# A Minibinder Sheet Against a Charged Peptidase Surface

How can a binder cover exposed hydrophobic side chains when they lie among charges that are costly to pull away from water? This site on a peptidase A2 domain-containing protein posed that problem, with a helix carrying methionine, phenylalanine and arginines beside strands of mixed charge.

Target sequence: MIEFDYRQERLRTGEIIFRPVAKVYLLRSGSEWIAEYFYIDSGADYTLIPYRMGRFLGLERKASEVKEIGGIGGVIGVRFAVAPMKIEKHQFGCTIAWAQIERVPFLLGRENVFGYFDITFQQRNRKTIFVWQRT

Starting 83-residue minibinder: MTLKELAERSFREVMEKIGSGELPFPPGAYFKSWSYDLDEDQEDGHLKVQLYLVYRDEEGDTKVATYDFDLETRTYRSLDFEQ

All structures and binding outcomes here were predictions drawn from modelled interfaces, and none was measured. Each step applied one or more swaps to the working design, the best variant up to that point.

## The sheet face and its edges

Step 1 combined D37H and Y52I. The binder's D37, on strand 1, had formed a salt bridge with target R55, while its Y52, on strand 2, lay against target R52 and F56. The pair produced weaker predicted binding. H37 met R55 without a salt bridge, and I52 reached only F56, so either loss could have been responsible.

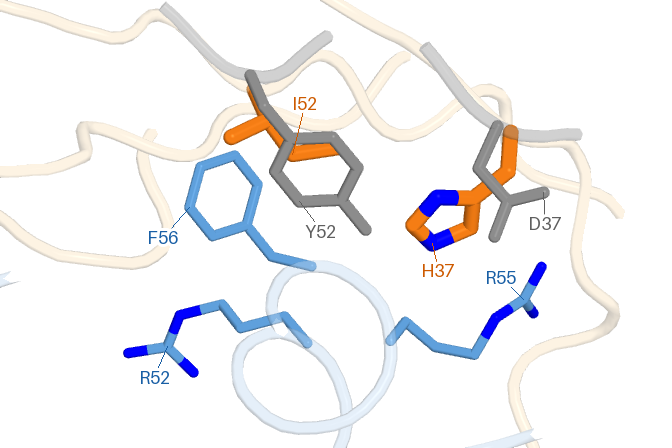
D37H and Y52I beside target R52, R55 and F56, with old side chains gray, new ones orange and target residues blue. In every panel, a dashed line is a polar contact in that particular model; some don't hold up in repeat predictions, and the text doesn't count them.

Step 2 paired Y52E, at the same tyrosine, with L79Q, at a loop leucine that grazed target R52. The design ended up a far weaker binder in the prediction. It could not be placed reliably, plausibly because glutamate made a poor cover for target F56.

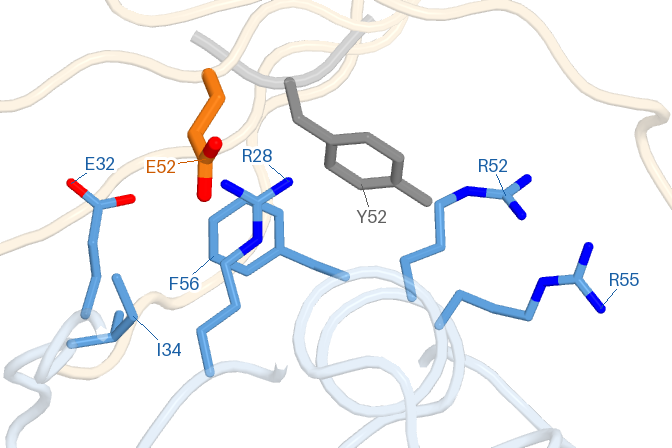
Y52E overlaid on the earlier pose, near target R52, R55 and F56.

Step 3 made D61V on strand 3, where the aspartate had paired with target K23, hydrogen-bonded to target Y25 and touched target A35. The change severely impaired modelled binding. No dependable pose emerged, probably because valine could supply neither polar interaction.

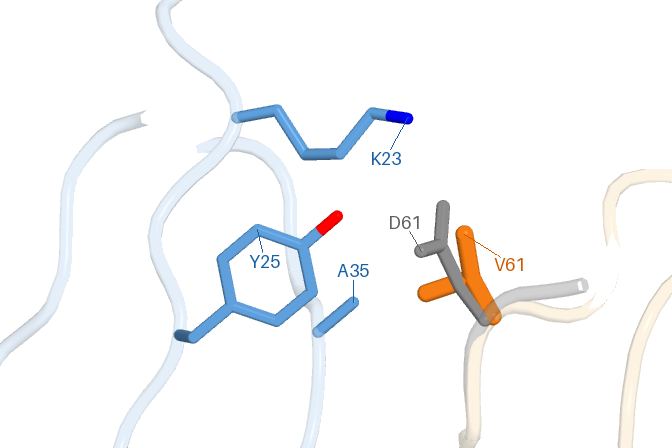
D61V overlaid on the earlier pose, near target K23, Y25 and A35.

Step 4 joined D61G to E43Y, replacing that aspartate and a loop glutamate paired with target R103. The target was predicted to find this a much looser partner. The geometry was uncertain, though step 3 suggested that losing D61 could have sufficed.

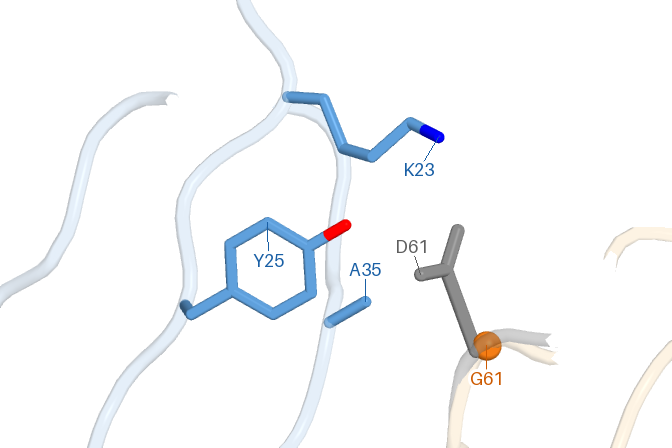
D61G overlaid on the earlier pose, near target K23, Y25 and A35.

Step 5 made Q50D on strand 2, where glutamine had leaned on target R52 and hydrogen-bonded to it. Afterward, predicted affinity was far lower. No trustworthy structure explained why, but the shorter, charged side chain may have been costly to strip of water.

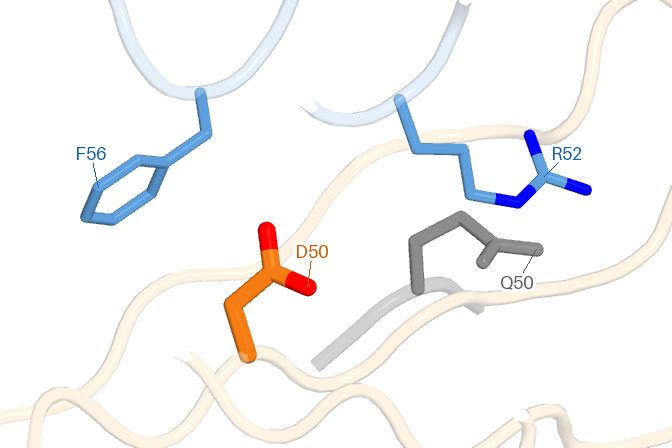
Q50D overlaid on the earlier pose, near target R52 and F56.

## Strand 3 and its surroundings

Step 6 combined K63R and V64F on strand 3. The lysine had touched target A35, and the valine target M53 and F56. Together the swaps produced tighter predicted binding and entered the working design. R63 kept A35, reached target Y37 and formed a salt bridge with target E36, while F64 added target I34. Either could have helped.

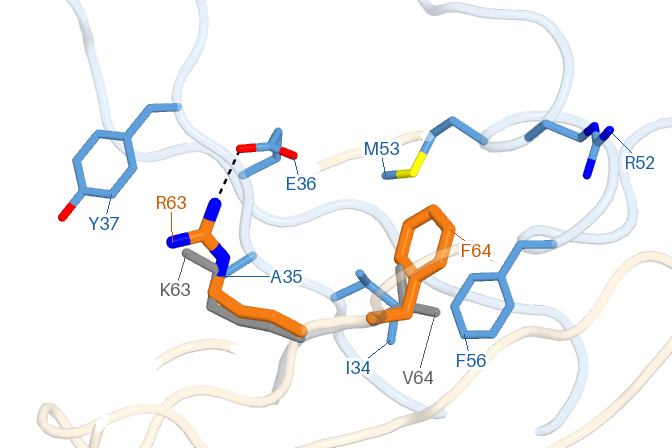
K63R and V64F among target I34, A35, E36, Y37, M53 and F56.

Step 7 made E43L in a loop and D68N on strand 3, replacing acids paired with target R103 and R52, respectively. The binder ended up far weaker in the model. It had no reliable pose, perhaps because it offered less negative charge to these arginines.

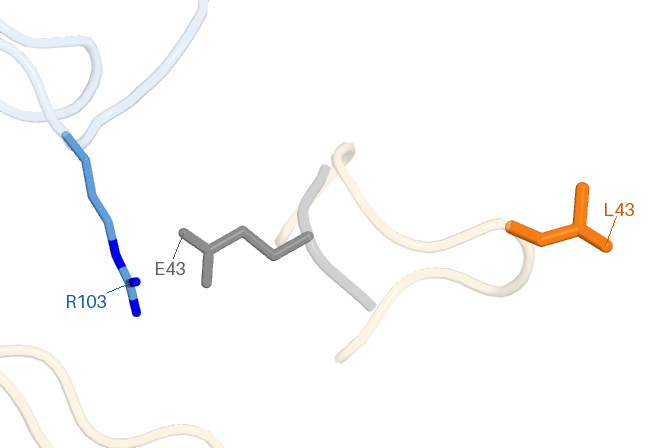
E43L overlaid on the earlier pose, near target R103.

Step 8 made F64V, removing the ring that touched target I34, M53 and F56. The change left predicted binding about the same, and F64 stayed. Valine still met M53 and F56. Since this variant differed from the start only by K63R, the arginine probably accounted for the gain in step 6.

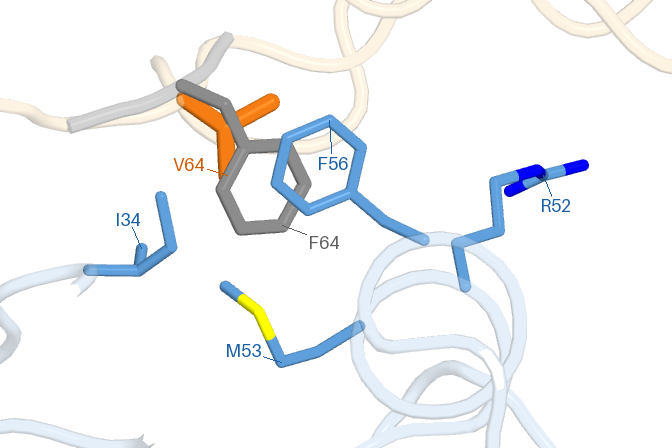
F64V beside target I34, M53 and F56.

Step 9 made R63V, replacing the arginine that spanned target A35, E36 and Y37. The target was expected to find this a much looser partner. No pose was secure, consistent with a short, neutral side chain lacking the reach and charge to engage E36.

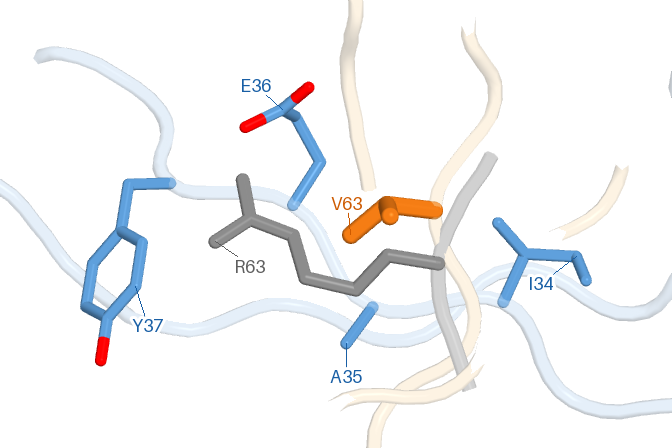
R63V overlaid on the earlier pose, near target A35, E36 and Y37.

Step 10 combined D37I and F64Y. The aspartate had paired with target R55, and the phenylalanine had covered target I34, M53 and F56. After these swaps, predicted affinity was higher, and both were carried forward. Y64 kept the ring's contacts, and I37 rested against R55. The binder's D39 took over the salt bridge to R55, and its Y52 gained a hydrogen bond to the backbone of target R52. This rearrangement may have supplied the benefit, though neither swap was tested alone.

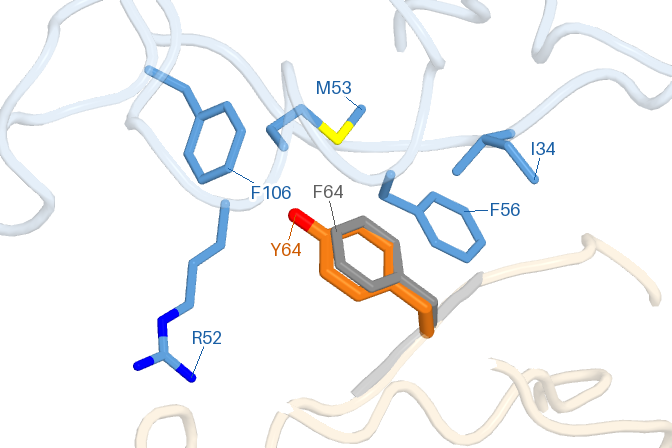
F64Y beside target I34, M53, F56 and F106.

## Around the target helix

Step 11 made D68N alone, at the strand 3 acid paired with target R52. It produced far weaker predicted binding. Asparagine only brushed R52, and the binder also lost the E43 salt bridge to target R103 and the D61 contact with target A35. Because aspartate and asparagine are similar in size, charge was the likely difference.

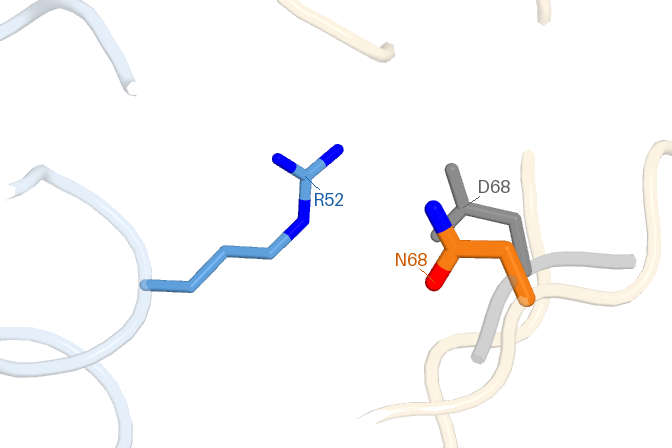
D68N beside target R52.

Step 12 combined D39E and Y52R. On strand 1, D39 had hydrogen-bonded to target Y51 and paired with target R55, while the binder's Y52 had engaged target R52 and F56. The design ended up a far weaker predicted binder. E39 preserved both polar links, but the new arginine retained only F56, and the binder's I37 lost R55. Repulsion between the introduced arginine and the target's own R52 was a plausible cause.

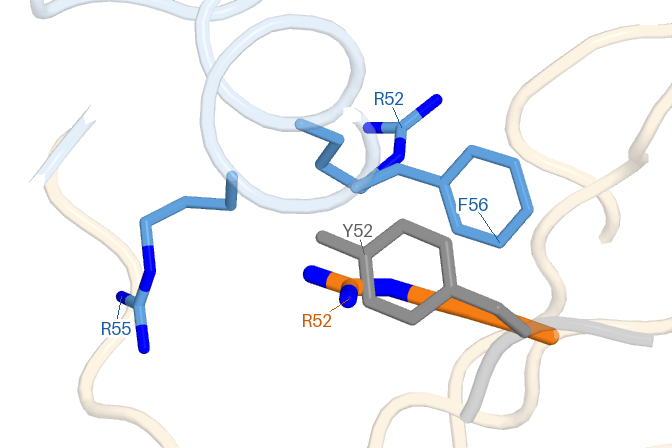
The binder's Y52R beside target R52, R55 and F56.

Step 13 paired V54L on strand 2 with Y67W on strand 3. The valine had sat against target F56, and the tyrosine had scarcely reached target R52. The swaps greatly impaired computed binding. L54 still met F56, W67 found no lasting partner, and the binder's Y52 lost its hydrogen bond to the target backbone. Extra bulk at either position may have shifted the sheet.

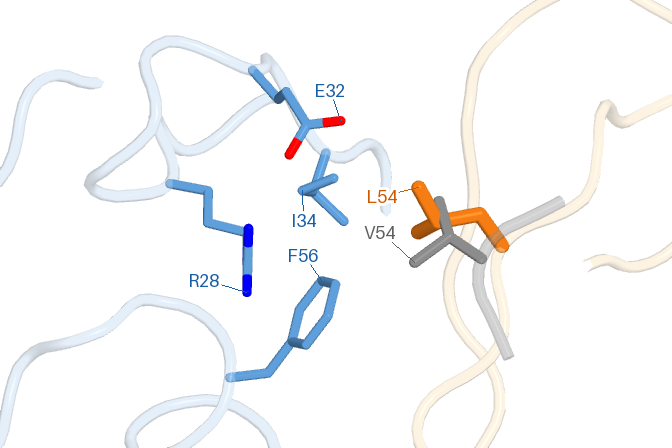
V54L near target R28, E32, I34 and F56.

Step 14 combined Q50D and T66W, on strands 2 and 3, where both old residues had flanked target R52. The target was predicted to find this a looser partner. D50 did form a salt bridge with R52, and W66 hydrogen-bonded to target E102, but the binder's I37 and D39 lost their hold on target R55, and D39 also on target Y51. The new contacts apparently did not repay those losses.

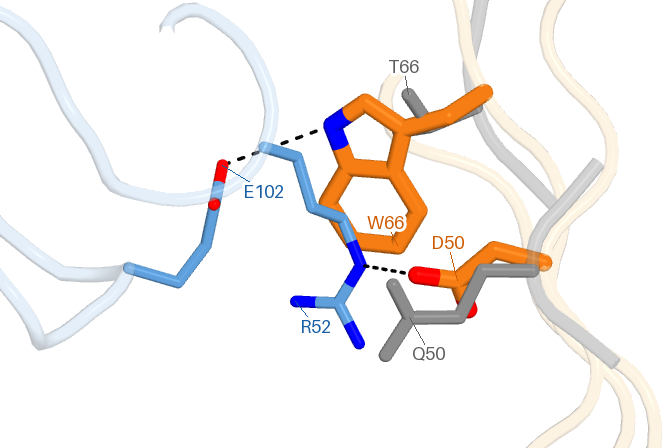
Q50D and T66W beside target R52 and E102.

Step 15 joined V54L to the loop swap L79D, at residues resting on target F56 and R52, respectively. Afterward, modelled affinity was far lower. L54 kept F56, but D79 made no stable contact despite the nearby arginine. Leucine at 54 had now appeared in two poor variants, which suggested crowding without isolating it.

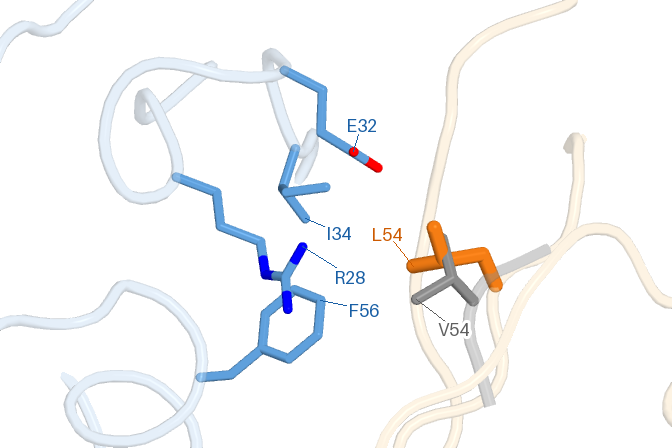
V54L among target R28, E32, I34 and F56.

## The hydrophobic patch and its charged rim

Step 16 made Y64V, where tyrosine had covered target I34, M53 and F56. This produced tighter predicted binding and became the working design. Valine gave up I34, while the binder's D57 gained a salt bridge to target K23 and its D61 settled against that lysine. The smaller residue may have let the sheet seat better. Valine had only matched phenylalanine in step 8, so the benefit could have depended on losing the hydroxyl or on having I37.

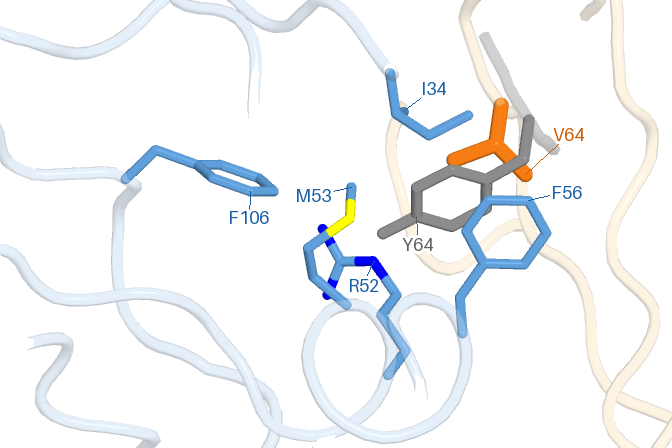
Y64V beside target I34, M53, F56 and F106.

Step 17 made D57Y at the strand 2 acid now paired with target K23. The binder ended up weaker in the prediction. Tyrosine made no persistent contact, and the binder's E59 also lost K23, suggesting that these acids held the lysine as a group.

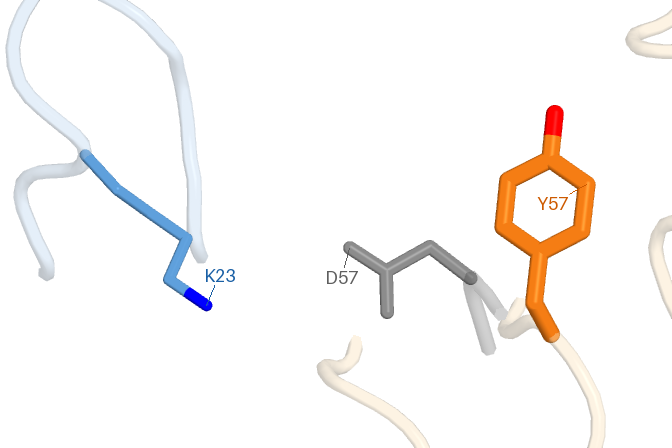
D57Y beside target K23.

Step 18 combined Y30R and I37D on strand 1. The tyrosine had lacked a steady partner, and the isoleucine had leaned on target R55. The swaps did not appreciably alter predicted binding and were not kept. R30 remained unengaged and D37 paired with R55, while the binder's Q50 contact and Y52 hydrogen bond with target R52 disappeared. Gains and losses may have cancelled.

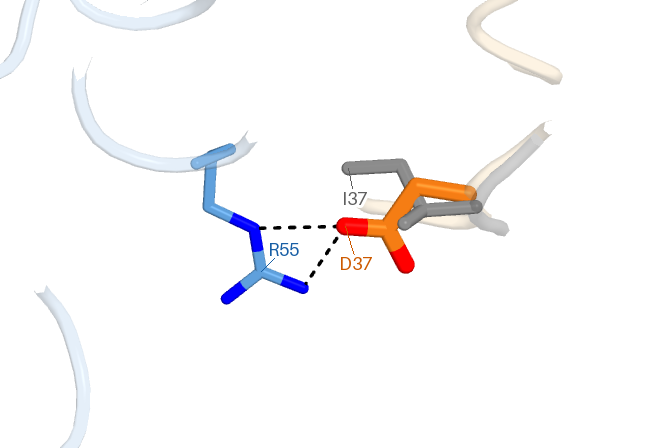
I37D beside target R55.

Step 19 paired E43R with V64E. The loop glutamate had skimmed target I101, E102 and R103, and the valine had nestled against target M53 and F56. The target was expected to find this a far looser partner. No convincing pose remained. A carboxylate on the hydrophobic patch or an arginine near R103 could each have been costly.

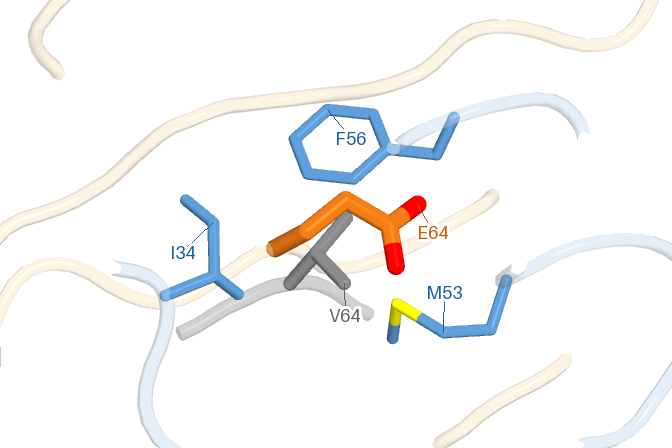
V64E overlaid on the earlier pose, near target I34, M53 and F56.

## The whole interface

The best design came from step 16. It differed from the start by D37I and K63R and was predicted to bind far better.

Its sequence: MTLKELAERSFREVMEKIGSGELPFPPGAYFKSWSYILDEDQEDGHLKVQLYLVYRDEEGDTRVATYDFDLETRTYRSLDFEQ

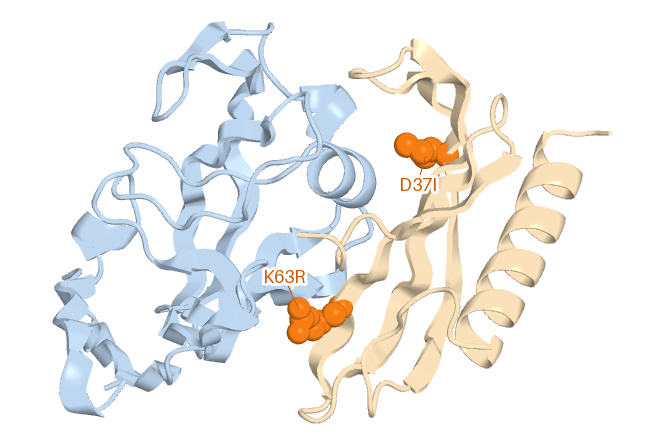
The final complex, with the target pale blue, the binder pale orange and the changed side chains, I37 and R63, as orange spheres.

The predictions favored a binder whose T62 backbone paired with target A35, with a long, positive side chain at binder position 63 reaching target E36. Over the target's M53 and F56 patch, they favored compact valines at binder positions 54 and 64 and tyrosine at 52, although 52 and 54 were only changed alongside other swaps. Around that patch, they favored binder acids: D57 and D61 toward target K23, D39 toward target Y51 and R55, and D68 near target R52, though that last salt bridge was not evident in the final model. Binder position 37 appeared to accept either isoleucine or aspartate against target R55.

The models argued against removing the acids at 57, 61 or 68, placing charges against the hydrophobic patch and, less certainly, enlarging position 54. Nor did a nearby target arginine justify adding an acid: every variant with aspartate at binder position 50 or 79 was predicted to bind more weakly than the working design, which kept glutamine and leucine there.